User: Which surface does this nanobody cover on its target, a DUF2498 family protein from Vibrio ostreicida?

Target: MNKKQIISKSDLILIANHLIQQHSDYLPDMRADSVSEQNGVVVFKGDCLLDKHGFPSTHTPKAFNIFKYLTLRLSKEFTLQP

Starting nanobody: EVQLVESGGGTVQPGGSLRLSCEVSGTISDIYEMGWDRQAPGKQRELVATILSDGTTNYADSVKGRFAISRDKDKNTVYLEMNNLKPEDTAVYYCDVAQIYRGTRTFEDSWGQGTQVTVSS

Structure prediction before any mutation:
């Protein structure tokens, strides 16, 4: 099953945000805001949970882990509509 | 926009060694993470190693003790030293970088085209 399903950006973002809420590292306000495709992967953009000074917080590694997880998991199943 | 150029792939015998390099160029902001992922034929892409801006490293269990990730901050280059290579390490290896954009408070991930590593007897 190596075929990828063609999907719209909006539908993929909905799936991604559902997966975010189920992830063990989930924190409030985590969400995927946009998605693009490059070199065979779908890449998500979203809040990296910086502190009030604009630096990585203690939560930033969890946000990174979630976005990495989304890319690795969803890129095997989906490719974006042209 | 950034460009990632992987190099150092090739064919080696089991037990051999390779060193992968990935140079990041273009419009570079605040690099949070650099890493390596791989995809073997018929398998899903998996994380191999990451190095964070604070120097923290993480490895997949299958490569711990054999692979070492490092970076050269002056050149925005990440390396993967691969030792005691096994046939199951055969895959396309991809470089990735995650940047932080402080103005929008978001990550931006970029991924390279990949370099082939083949371990065969």
């Amino acid at each position: 099953m190596n075929k990828k399903q063609i999907i719209s950006k909006s539908d993929l973002i909905l799936i991604a945000n559902h997966l975010i809420q189920q992830h063990s590292d989930y924190l409030p306000d985590m969400r995927a805001d946009s998605v693009s495709e490059q070199n065979g992967v779908v890449v998500f953009k979203g809040d990296c949970l910086l502190d009030k000074h604009g630096f990585p917080s203690t939560h930033t590694p969890k946000a990174f882990n979630i976005f990495k997880y989304l890319t690795l998991r969803l890129s095997k199943e989906f490719t974006l509509q042209p | 926009e950034v460009q990632l150029v992987e190099s150092g792939g090739g064919t080696v015998q089991p037990g051999g060694s390779l060193r992968l390099s990935c140079e990041v160029s273009g419009t570079i902001s605040d690099i949070y993470e650099m890493g390596w992922d791989r995809q073997a034929p018929g398998k899903q892409r998996e994380l191999v190693a990451t190095i964070l801006s604070d120097g923290t490293t993480n490895y997949a269990d299958s490569v711990k003790g054999r692979f070492a990730i490092s970076r050269d901050k002056d050149k925005n280059t990440v390396y993967l030293e691969m030792n005691n290579l096994k046939p199951e390490d055969t895959a396309v290896y991809y470089c990735d970088v995650a940047q932080i954009y402080r103005g929008t408070r978001t990550f931006e991930d970029s991924w390279g085209q990949g370099t082939q590593v083949t371990v065969s007897s």

Reply: It covers a helix face bearing the target's F64, F67 and K68, the neighboring strands, and a loop around L50. The binder's CDR3 pairs backbone to backbone with target G46 and C48, while its D37 and D96 form salt bridges with target K68. Numbering runs sequentially along each chain, not by an antibody scheme. All structures and changes in binding here are computed, not measured in a lab.

User: What happens with the swaps G103R and D109F?

Reply: The pair comes out ahead in the prediction and becomes the incumbent, the design that the next step builds on. Binder D109 lies against target V43, whereas F109 reaches F64 and F67, keeping the backbone hydrogen bond to Q38. An aromatic ring plausibly suits that oily patch better than a charge. Binder E33 also gains a salt bridge to target K68. Position 103 has no steady contact either way, though its share isn't isolated.

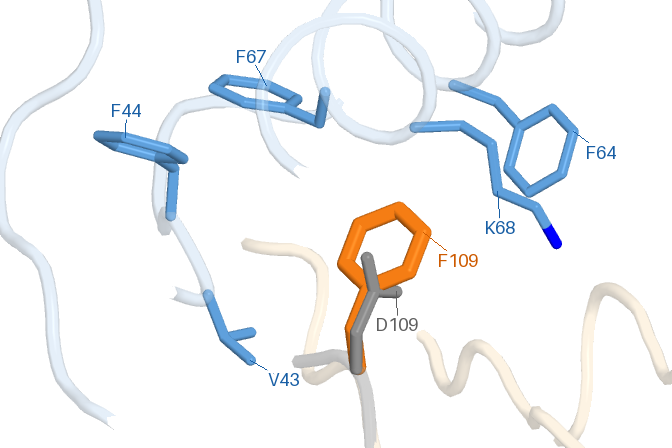
D109F, with the old side chain gray, the new one orange, and target residues including F64 and F67 blue. These views use one predicted model apiece and draw its polar contacts as dashes; only those that persist from model to model count as bonds in the text.

User: And A98G with Y101F?

Reply: This step falls behind the incumbent. Without its methyl group, binder residue 98 only grazes target F64, and neither ring at 101 holds a contact. Binder I100 picks up F64, while F107 trades target T60 and A63 for G46 and D47. Either swap could be responsible.

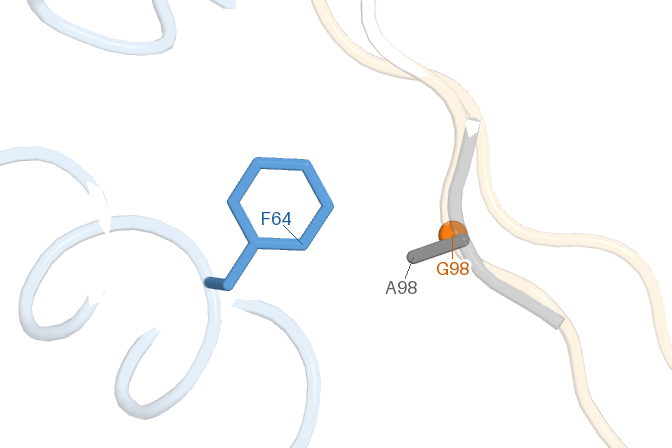
A98G beside target F64.

User: What about L52R, A98G and F107I together?

Reply: They come out ahead, and all three carry forward. Where binder L52 has no steady partner, R52 rests on target P61 and hydrogen-bonds to its backbone and to N65, so a long polar side chain may help here. Binder I107 keeps most of the phenylalanine's contacts, exchanging target T60 for D47. Binder G98 again withdraws from target F64 as I100 meets it. No swap can take sole credit.

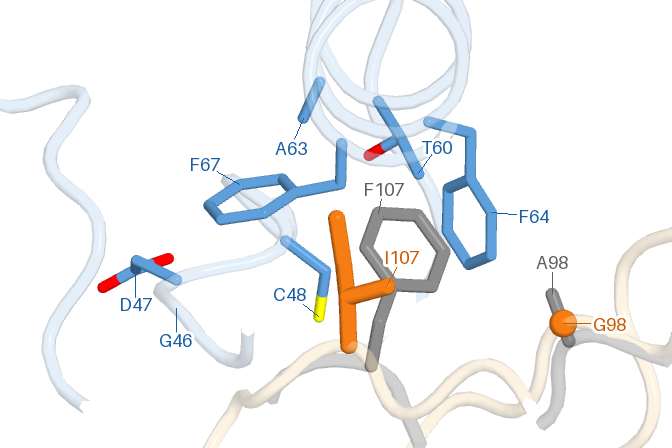
F107I and A98G among target residues including D47, C48, F64 and F67.

User: How do R52L, G98A and F109H fare?

Reply: The prediction puts them far behind. Binder A98 regains target F64, but L52 gives up the bonds to P61 and N65. Binder H109, smaller and more polar than phenylalanine, loses target F67 while its backbone bonds to Q38. Both losses plausibly matter.

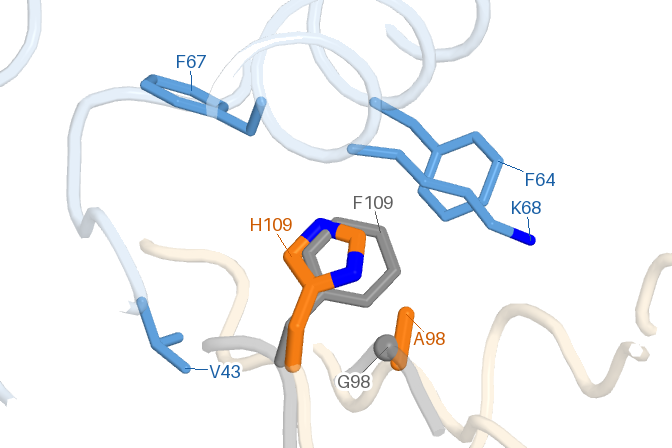
F109H and G98A with target V43, F64, F67 and K68.

User: And I107M plus F109V?

Reply: That lands far behind too. Binder M107 keeps the isoleucine's contacts except target D47. Binder V109 still meets target F64 and K68 but no longer F67, suggesting that valine is too short to span the patch.

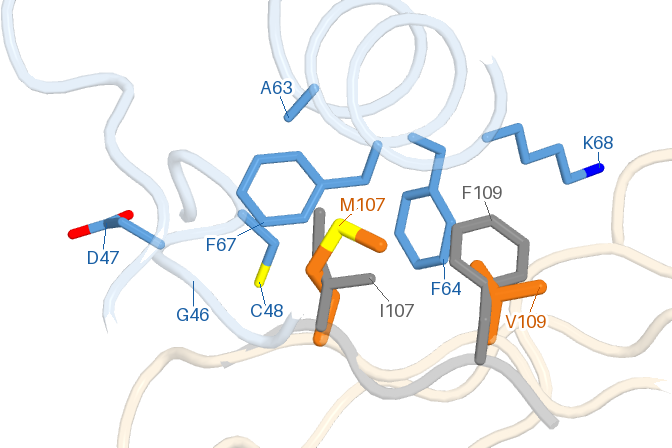
I107M and F109V near target D47, F64, F67 and K68.

User: What do R105K and F109S do?

Reply: They leave the design behind the incumbent. Binder K105 keeps the backbone pairing with target C48 and still touches L50, but lacks the arginine's hydrogen bond to the L50 backbone. Small, polar S109 gains a backbone bond to target Q38 yet abandons F64, F67 and K68, probably the greater cost.

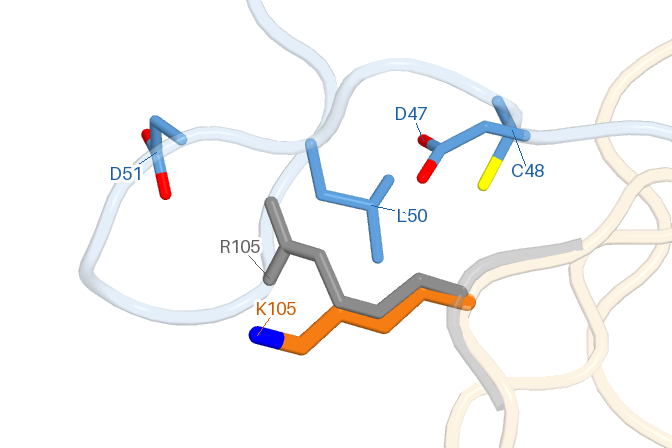
R105K beside target D47, C48, L50 and D51.

User: How about R105P with I107N?

Reply: The prediction is about level, so the incumbent stays. Binder P105, which has no backbone NH, loses the hydrogen bonds to target C48 and L50, though it still leans on L50. Binder N107 leaves target D47, C48 and A63, but meets K45 and hydrogen-bonds to the backbone of F44 and G46. These gains may offset the losses.

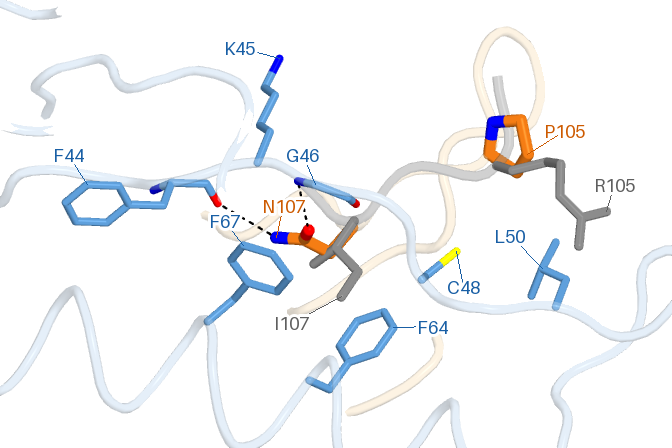
I107N and R105P with target residues including F44, G46, C48 and L50.

User: What comes of G35Y, T106P and F109W?

Reply: This step comes out far behind. Binder Y35 presses on target K68, which glycine hardly reaches, and residue 106 shifts from target G46 to K45. Binder W109 keeps the phenylalanine's partners and adds target V43 and Q38. The salt bridge from binder E33 to K68 gives way to one from D37, so the added bulk may disturb the fit around that lysine.

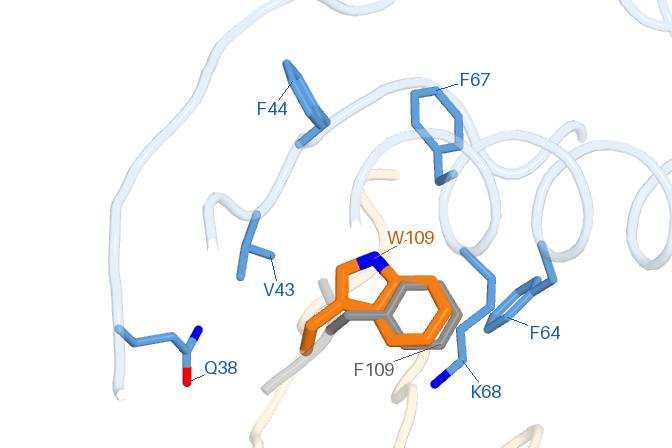
F109W among target residues including V43, F64, F67 and K68.

User: And Q99P with F109I?

Reply: They trail the incumbent. Binder residue 99 only brushes target F64 either way, and I109 touches the same residues as F109. Elsewhere, binder I100 loses target C48 and binder R45 loses V41, though other contacts form. Proline may reshape the loop, but the contacts give no clear cause.

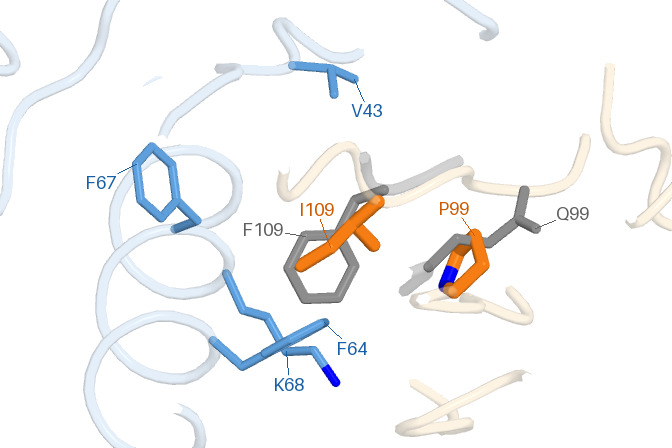
F109I and Q99P with target V43, F64, F67 and K68.

User: What about I107F and E108V?

Reply: The pair comes out behind. Binder F107 regains target T60 in place of D47, while I100 slips off F64. Binder V108 loses the glutamate's salt bridge to target K45 and finds no other partner. The larger ring, the lost touch on K45, or both could be the cost.

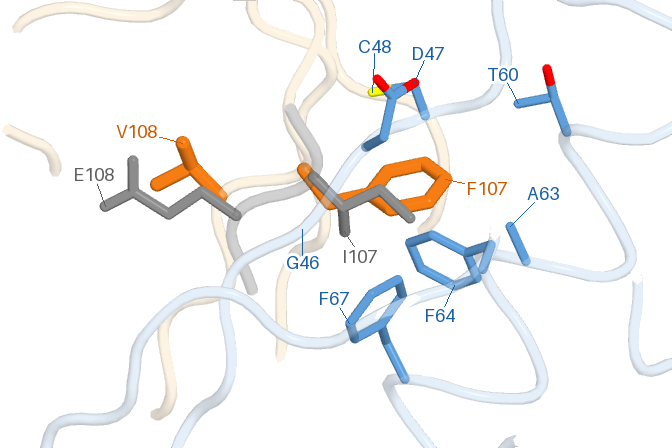
I107F and E108V with target residues including D47, T60 and F64.

User: How do E33I, D96E and Q99Y turn out?

Reply: Far behind, in the prediction. Binder I33 trades a salt bridge with target K68 for nonpolar contact with F64. The longer E96 keeps its bridge to K68, and Y99 stays as peripheral as the glutamine. Binder D37 gains a bridge to K68 but leaves target L72, so the placement of acids around the lysine may matter.

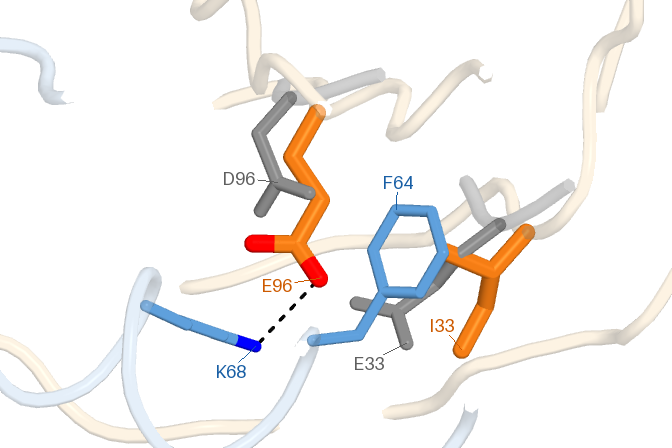
D96E and E33I beside target F64 and K68.

User: And T106I with F109W?

Reply: This also finishes far behind. Binder I106 adds target K45 to its contact with G46, and W109 keeps the phenylalanine's neighbors while hydrogen-bonding to the backbone of target F64. Binder R52, however, loses its bond to target P61. Tryptophan may be too bulky, though the contacts don't explain so large a drop.

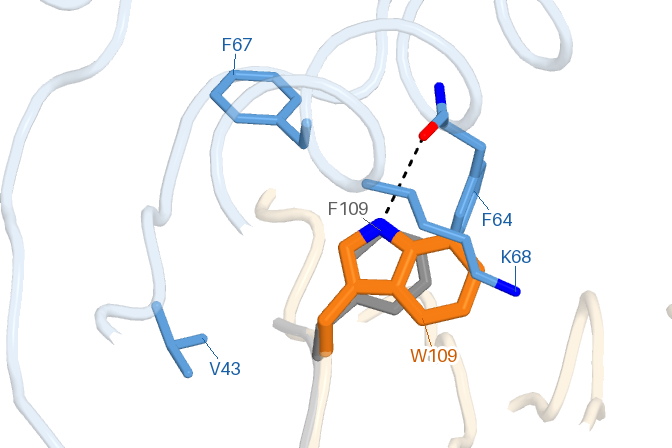
F109W against target V43, F64, F67 and K68.

User: What happens with E108R and S110Y?

Reply: They come out ahead and join the incumbent. Binder R108 still lies along target K45, but a salt bridge becomes a meeting of like charges, which would normally be unfavorable. Residue 110 only skims target Q38 before and after. These local contacts don't explain the gain. It may be indirect, since binder Y32 now reaches target P61, E33 reaches F64, and the F109 backbone bonds to Q38.

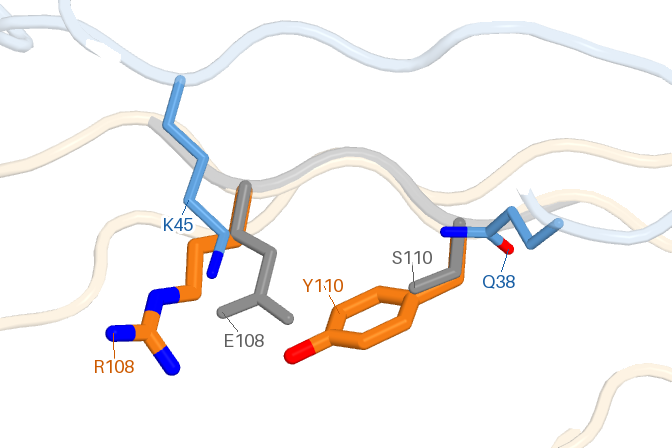
E108R and S110Y near target Q38 and K45.

User: How about I107F and F109D?

Reply: The design drops far behind the new incumbent. Binder D109 keeps its backbone bond to target Q38 but loses F64, F67 and K68, while binder F107 lacks the isoleucine's contacts with target D47 and A63. Less nonpolar cover on the helix is a likely reason.

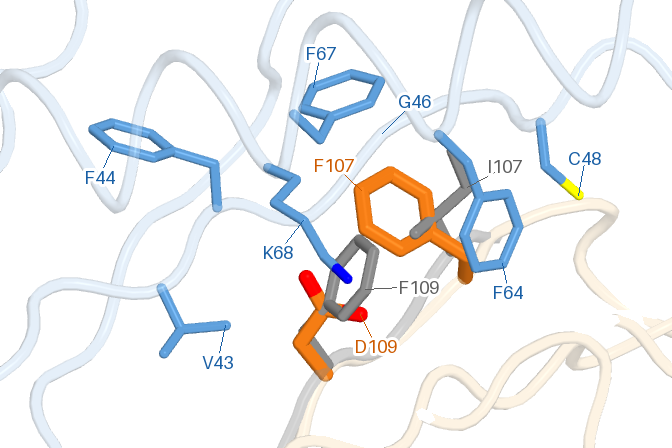
I107F and F109D with target residues including C48, F64, F67 and K68.

User: And R108D with F109L?

Reply: The prediction places them behind. Binder D108 replaces the like-charge pairing with a salt bridge to target K45, and L109 keeps all the phenylalanine's partners, but binder R52 loses its bond to target P61. Leucine may fill the site less well than a flat ring, and matching charges does not rescue this step.

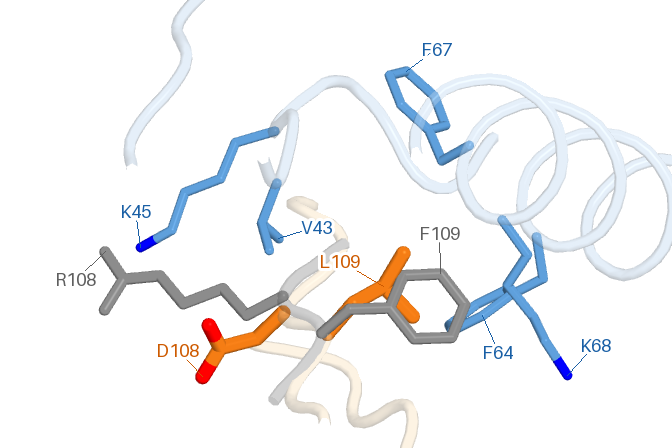
F109L and R108D near target K45, F64, F67 and K68.

User: What do R102I and R108K give?

Reply: A design that comes out behind. Binder I102 cannot make the arginine's hydrogen bond to the backbone of target G54, while K108 sits by target K45 much as R108 does. The missing bond is the likelier cause, though it isn't isolated.

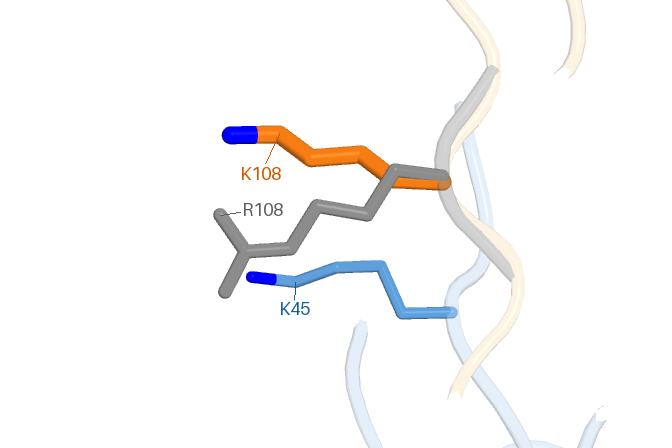
R108K beside target K45.

User: And R52T, D96Y and Y110K?

Reply: Together they fall far behind. The short T52 loses the binder's hydrogen bonds to target P61 and N65. Binder Y96 touches target K68 but cannot replace the aspartate's salt bridge, and residue 110 remains marginal at target Q38. Removing polar anchors at separate sites probably explains the drop.

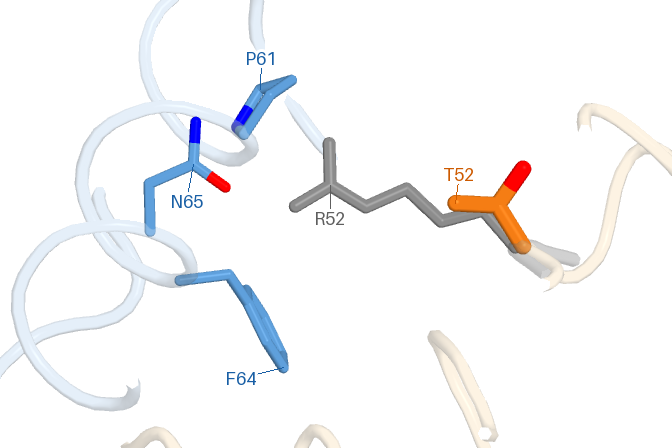
R52T with target P61, F64 and N65.

User: Which design is best overall?

Reply: The incumbent carrying L52R, A98G, G103R, F107I, E108R, D109F and S110Y. It comes out far ahead of the start, with a confidently predicted interface.

Final nanobody: EVQLVESGGGTVQPGGSLRLSCEVSGTISDIYEMGWDRQAPGKQRELVATIRSDGTTNYADSVKGRFAISRDKDKNTVYLEMNNLKPEDTAVYYCDVGQIYRRTRTIRFYWGQGTQVTVSS

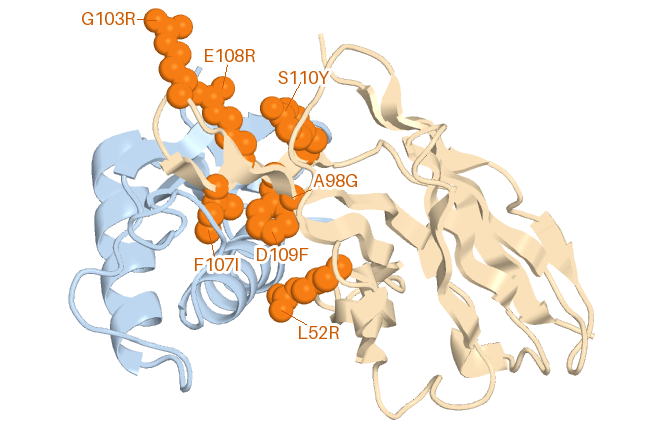
The final complex, with the target pale blue, the binder pale orange, and side chains that differ from the start as orange spheres.

User: So what does this target want from a binder?

Reply: The predictions favor nonpolar cover over target F64 and F67, with phenylalanine at binder position 109 and isoleucines at 100 and 107. Asparagine at 107, bonding to the target's backbone, also holds level alongside R105P. Around that core, they favor arginine at binder position 52 for target P61 and N65, arginine at 102 for G54, and acids at 33 and 96 for K68. The backbone pairing of binder residue 107 with target G46 persists across its variants, and the binder's unvaried Y32 and W111 flank the patch.

Swaps always come in groups, so these preferences are inferences. Still, every step that replaces binder F109 falls behind, whether the substitute is polar, aliphatic or larger. The predictions also disfavor shortening binder R52 or removing the acids at 33 and 96, and they give no reason to insist on an acid opposite target K45, where the best design carries arginine.